# A minibinder against a Flavobacterium RelE/ParE toxin

The surface covered by this 90-residue minibinder consisted mostly of strands and loops on its target, a type II toxin-antitoxin system RelE/ParE family toxin from Flavobacterium. All structures and effects on binding were computed, not measured.

Target sequence: MIVWESRAKQELQEIYDYIFLNSPQNAENVITELVSTAENISNMPFKHPIEPYFNDENIRFVPKWSYKIIYLIGDIDITILSVFNTSQSSLRISR

Starting binder: SSKPVRQLKEFFEQLKETDPDDPYFEAYALSIAMYIMAQEEEGKLSEEEAEEFLKELEDILKKKGFEVELNEEPSPEEKEQFKELYEEMQ

Backbone model:
Amino acid sequence: MIVWESRAKQELQEIYDYIFLNSPQNAENVITELVSTAENISNMPFKHPIEPYFNDENIRFVPKWSYKIIYLIGDIDITILSVFNTSQSSLRISR
Amino acid sequence: SSKPVRQLKEFFEQLKETDPDDPYFEAYALSIAMYIMAQEEEGKLSEEEAEEFLKELEDILKKKGFEVELNEEPSPEEKEQFKELYEEMQ
């Protein structure tokens, strides 16, 4: 079962509101894809890498576009802790 | 402390094993950079150690064919988001 922590819910709302200023349709599409990506975590929750910042085998992440979905693996639930935006990152790489 | 050093070596090995075309590669590399900078800020890595690890990260990325631009500090937004989440997890 996927549970959304209040921070992650608030971050989704902020993402929606920001994108909505230019495109209501794109805002809905982005949120739908982020939620779908998060819900798919339950299929194989340990296959995704550990989030190095927290360094805890139960805290992992899934990337989607410029976002990182950070989650906690509990006994019966997977909790979405944050939808973190990386678009203004201190590290930039390109090919 | 030896814990950040050991953890960074494990993170670097995982990064090297990740397909550079996989979206996880860039996201993982970014998290490693943020970890190094946080450990330096907390005094768990010296300025010299952090610089050496950031250079190692850059070398791994360049060997995978990337052009690398690394700023010395996280953006204020980046830093605040991770700090708040970290404090909630404590």

The starting design had no reliably predicted binding position. Each new design was built on the best design so far and compared with it. Mutations always refer to the binder.

## Phe25Trp

With Phe25Trp applied, predicted binding was about the same. The larger ring in helix 2 left the binder's placement uncertain, and the mutation was dropped.

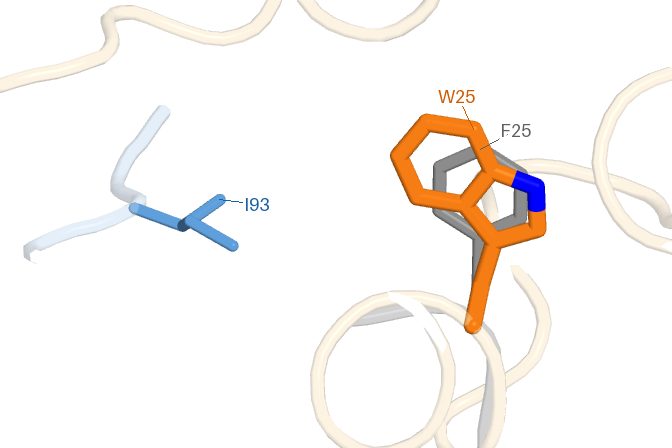
Phe25Trp near Ile93, with the old side chain gray, the new one orange and target residues blue. These views use one predicted model apiece and draw its polar contacts as dashes; some don't hold up in repeat predictions, and the text doesn't count them.

## Asp21Phe and Tyr86Leu

Relative to the starting design, Asp21Phe (loop) with Tyr86Leu (helix 4) seemed to leave modelled complex formation unaffected. There was still no dependable interface to interpret, and neither was kept.

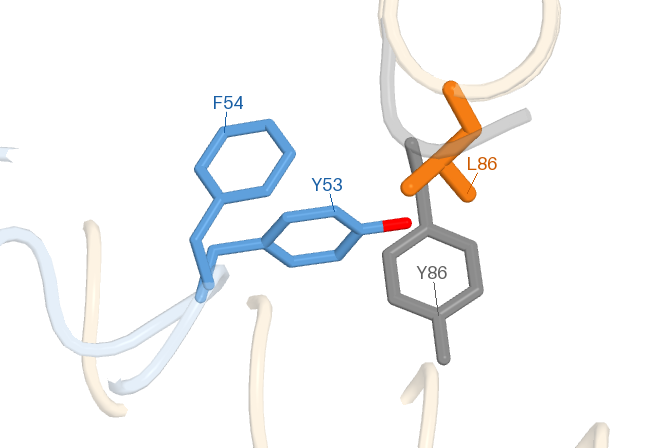
Tyr86Leu beside target Tyr53 and Phe54.

## Phe82Tyr

The Phe82Tyr variant was predicted to be an improved binder and was carried forward. A defined complex emerged, with Tyr82 of helix 4 resting against target Tyr53 and Phe84 and hydrogen-bonding to target Lys68. The added hydroxyl probably supplied a polar anchor that phenylalanine could not.

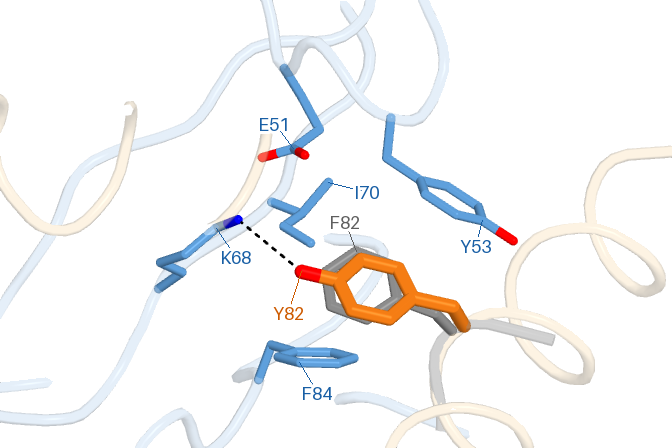
Phe82Tyr among target Tyr53, Lys68 and Phe84.

## Glu26Asn and Glu69Lys

For Glu26Asn with Glu69Lys, the prediction was reduced binding, and both were discarded. Glu26 in helix 2 had touched target Ile93, while Glu69 in the binder's strand had paired backbones with target Arg92. The placement became uncertain again. Lysine may have repelled Arg92, though the two mutations were not separated.

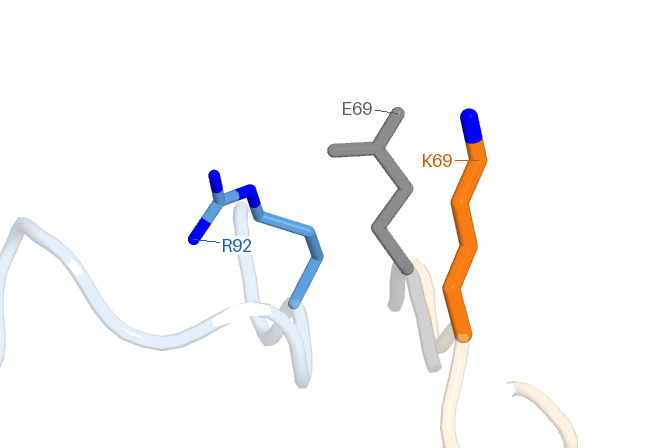
Glu69Lys beside target Arg92.

## Ser31Trp and Pro74Ile

Predicted affinity with Ser31Trp and Pro74Ile declined steeply, and the pair was dropped. Ser31 in helix 2 had hydrogen-bonded to target Glu51 and Lys68 and touched Pro52, whereas loop residue Pro74 only grazed target Ser90. No reliable complex remained, plausibly because tryptophan crowded a small polar site.

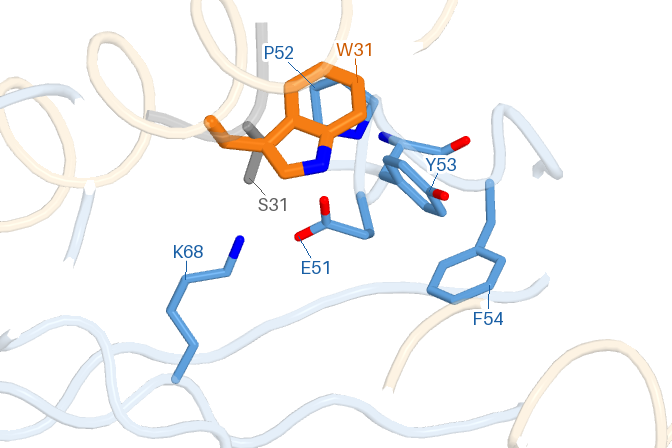
Ser31Trp laid onto the earlier design's pose, near target Glu51, Pro52 and Lys68.

## Gln7Asn and Lys83Glu

With Gln7Asn and Lys83Glu applied, predicted binding was enhanced, and both were kept. In helix 1, the shorter amide turned a simple contact with target Asn55 into a hydrogen bond. Position 83 in helix 4 only brushed target Tyr53 with either charge. The new bond may have helped, but its share was unknown.

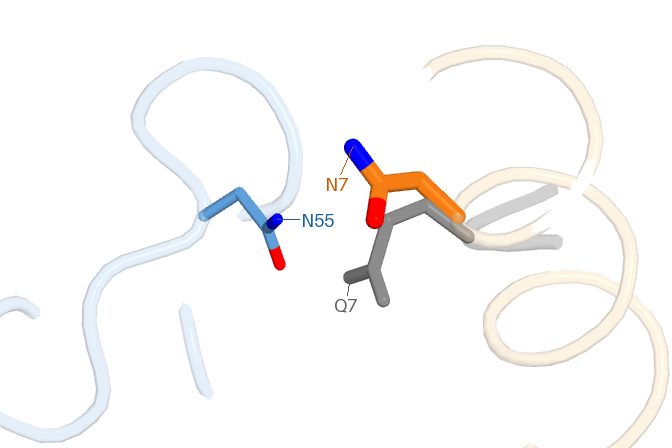
Gln7Asn beside target Asn55.

## Asn71Asp

Relative to the best design so far, Asn71Asp left modelled complex formation essentially unaffected and was set aside. This loop residue kept its backbone pairing with target Ser90 and, like binder Glu69, gained a salt bridge to target Arg92. Lost hydrophobic contacts with target Leu91 and Ile70 may have offset the gain.

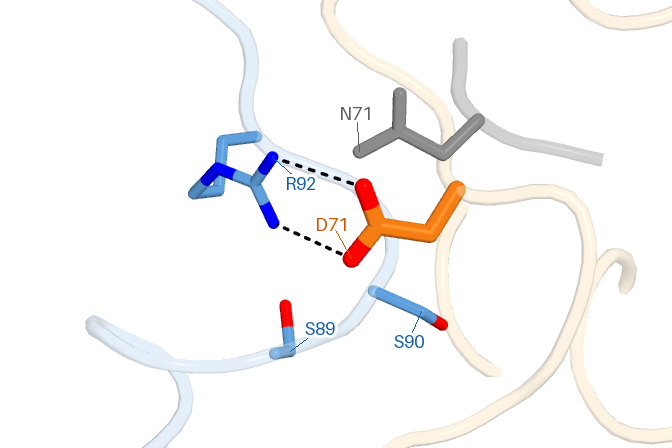
Asn71Asp near target Ser90 and Arg92.

## Pro74Glu, Gln81Tyr and Met89Leu

The variant with Pro74Glu, Gln81Tyr and Met89Leu was predicted to be an impaired binder and was dropped. Glu74 found no steady partner. In helix 4, Tyr81 exchanged a hydrogen bond with target Arg7 for one with Ser82, and Leu89 retained target Phe54 and Leu81 but lost Ile59. Binder Tyr82 also lost target Phe84, suggesting that the helix sat less snugly.

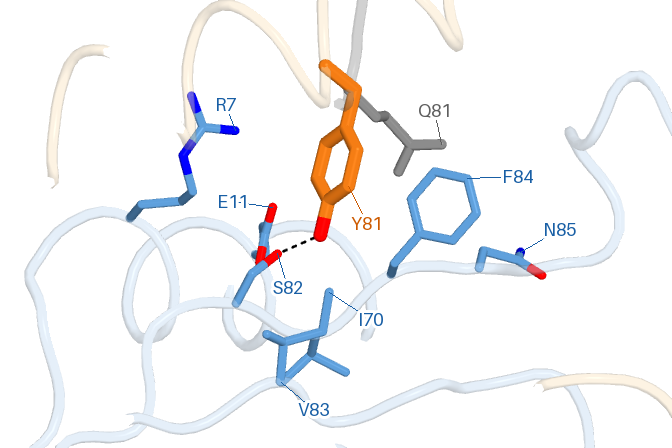
Gln81Tyr near target Arg7, Ser82 and Phe84.

## Ile32Glu, Met34Tyr and Gln81Trp

For Ile32Glu, Met34Tyr and Gln81Trp together, the prediction was greatly reduced binding, so none was kept. In helix 2, Ile32 had skimmed target Pro52 and Met34 had lain against Tyr53, while Gln81 had met target Arg7 and Phe84. The binder lost its defined position, perhaps from the added charge and bulk.

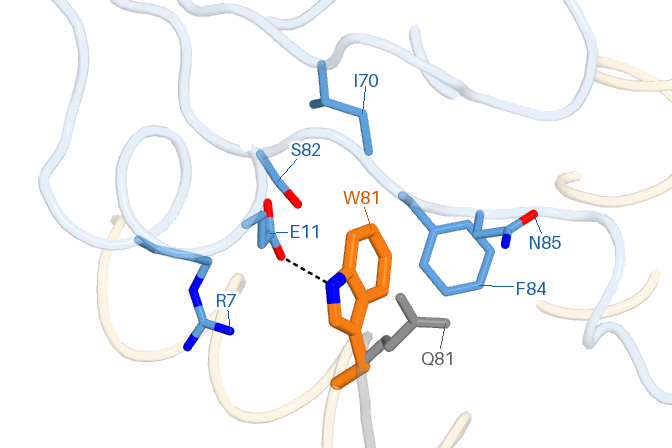
Gln81Trp near target Arg7 and Phe84.

## Phe11Ile and Leu57Ile

Predicted affinity with Phe11Ile and Leu57Ile fell sharply, and both were discarded. Phe11 in helix 1 had covered target Pro52 and Asn55, and Leu57 in helix 3 had lightly touched target Leu91. The complex became ill-defined. Isoleucine lacks a flat face to lay against proline, and its branching could also have disturbed either helix.

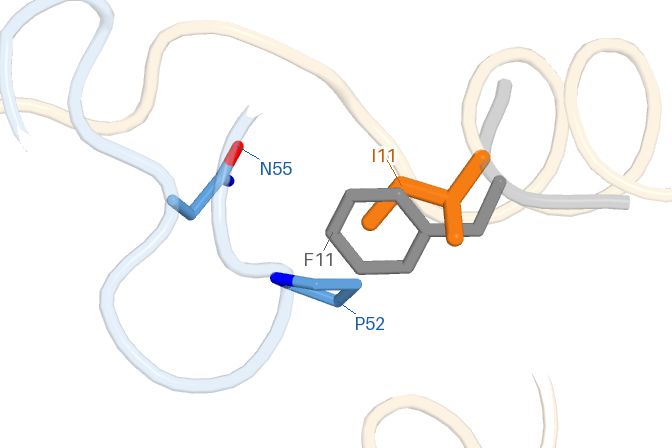
Phe11Ile beside target Pro52 and Asn55.

## Ala27Ser, Leu30Glu and Met89Leu

With Ala27Ser, Leu30Glu and Met89Leu applied, predicted binding was greatly enhanced, and all were carried forward. In helix 2, Ser27 stayed against target Phe61 and gained a backbone hydrogen bond to Lys68. Glu30 retained target Ser89 and Leu91 but lost Thr86, and Leu89 again lost target Ile59.

Elsewhere, binder Gln81 bonded to the backbone of target Asn85 and binder Leu85 reached target Phe84, although the Asn7 hydrogen bond disappeared. An acid near target Lys68 may have helped, but no single mutation could be credited.

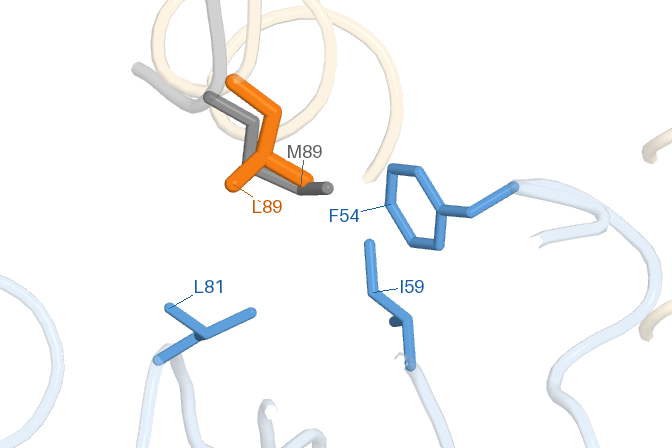
Met89Leu near target Phe54, Ile59 and Leu81.

## Glu30Tyr and Phe66Tyr

Relative to the best design so far, Glu30Tyr with Phe66Tyr strongly disfavored modelled complex formation, and the pair was dropped. Tyr30 regained target Thr86, and loop residue Tyr66 kept its contacts with target Ile93, Ser94 and Arg95. However, binder Phe25 and Glu26 lost Ile93, and binder Leu61 lost Leu91. The larger side chains may have displaced the target's tail.

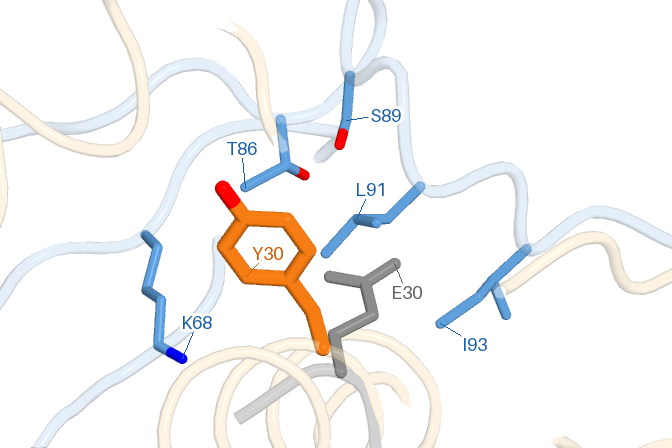
Glu30Tyr near target Lys68, Thr86, Ser89 and Leu91.

## Gln81Leu

The Gln81Leu variant was predicted to be a severely impaired binder and was not kept. Leucine still touched target Phe84 but could not hydrogen-bond to the Asn85 backbone. Binder Tyr82 and Leu85 both lost Phe84, and Leu85 also lost target Ile70. The glutamine amide probably helped seat helix 4.

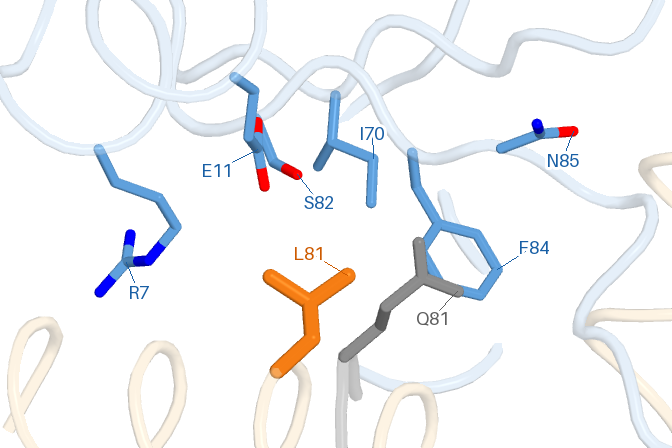
Gln81Leu beside target Phe84 and Asn85.

## Asn71Asp and Glu78Met

For Asn71Asp with Glu78Met, the prediction was enhanced binding, and both were kept. Asp71 again formed a salt bridge with target Arg92. In helix 4, Met78 gave up hydrogen bonds to target Ser89 and Ser90 and lay along Thr86, Gln88 and Ser89. Binder Ser75 picked up a bond to Ser90, and Glu26 one to the Ile93 backbone. Asn71Asp alone had been neutral in an earlier background, which tentatively pointed to the methionine or the combination.

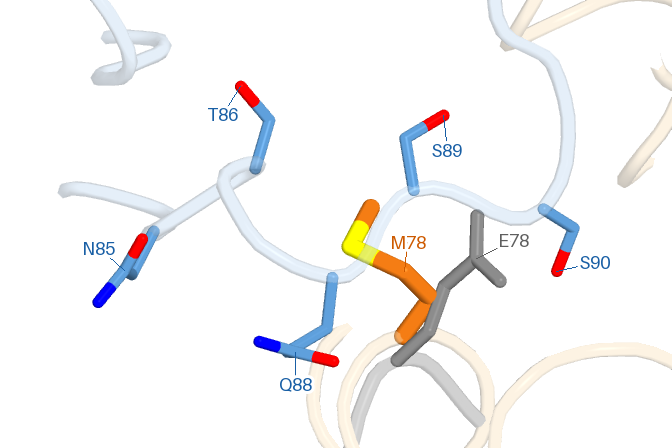
Glu78Met along target Thr86, Gln88, Ser89 and Ser90.

## Glu26Asp

Predicted affinity with Glu26Asp declined, and the mutation was dropped. Aspartate preserved the charge and the contact with target Ile93 but lost the hydrogen bond to its backbone, probably because it was too short.

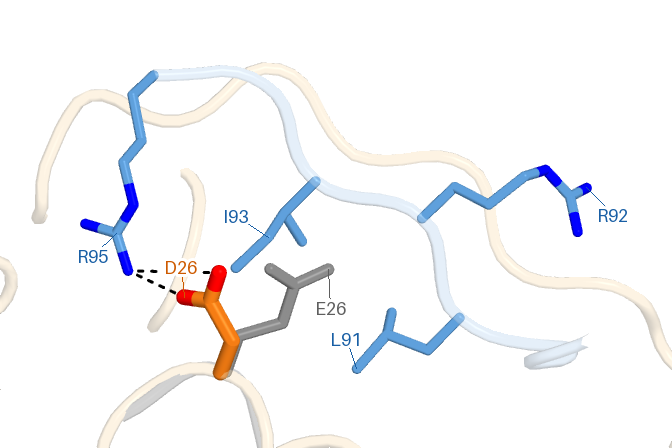
Glu26Asp beside target Ile93.

## Glu26Trp and Ser27Lys

With Glu26Trp and Ser27Lys applied, predicted binding was greatly reduced, and neither was kept. Lys27 added contacts, including hydrogen bonds to target Trp65 and Thr86. Trp26 still touched target Ile93 but lost the bond to its backbone, while binder Phe25 and Val68 lost Ile93 altogether. A looser hold on the tail apparently outweighed the additions.

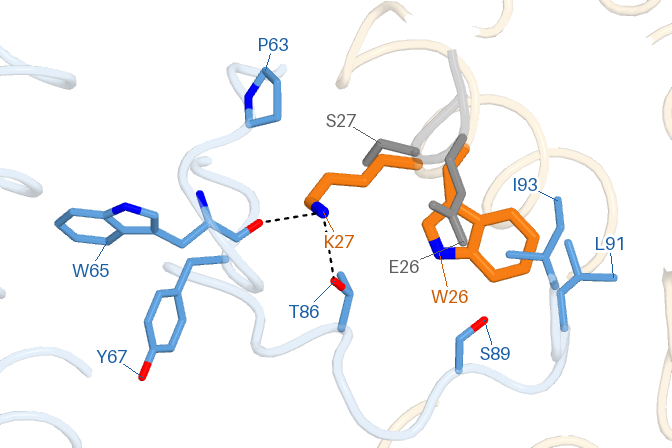
Glu26Trp and Ser27Lys near target Pro63, Trp65, Thr86 and Ile93.

## The resulting binder

The best design overall carried Gln7Asn, Ala27Ser, Leu30Glu, Asn71Asp, Glu78Met, Phe82Tyr, Lys83Glu and Met89Leu. It was predicted to bind far better than the start, through a confidently modelled interface.

Final binder: SSKPVRNLKEFFEQLKETDPDDPYFESYAESIAMYIMAQEEEGKLSEEEAEEFLKELEDILKKKGFEVELDEEPSPEMKEQYEELYEELQ

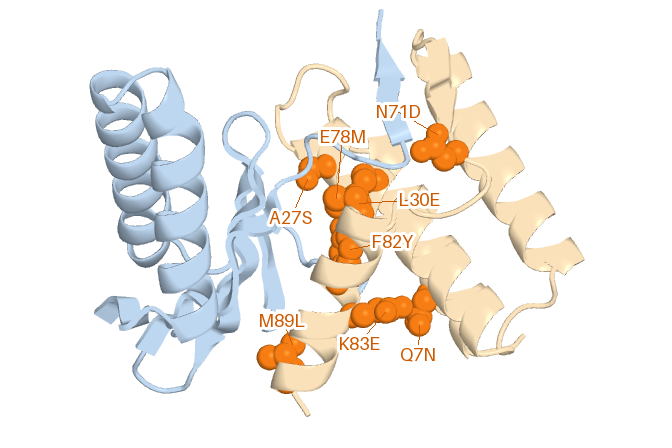
The whole complex, with the target pale blue, the binder pale orange and side chains that differ from the start as orange spheres.

## What the target wanted

The predictions favored polar partners around target Lys68: tyrosine at binder position 82, serines at 27 and 31, and glutamate at 30, which formed a salt bridge in the final model. Beside them, binder Phe11, Tyr24, Tyr28 and Met34 covered a patch formed by target Pro49, Pro52, Tyr53 and Phe61.

Helix 4 was best served by glutamine at 81, bonding to the target Asn85 backbone, with leucines at 85 and 89 against target Phe54 and Leu81 and methionine at 78 along the nearby loop. The target's tail, Ser90 to Arg95, was held by backbone pairing with binder residues 67, 69 and 71, acids facing Arg92, and a full-length glutamate at 26 reaching the Ile93 backbone.

The clearest changes to avoid were leucine at 81 and aspartate at 26, each predicted to weaken binding on its own. Large aromatics at 26, 30, 31 or 81, lysine at 27 or 69, and isoleucine at 11 were also disfavored, though only in combination with other mutations.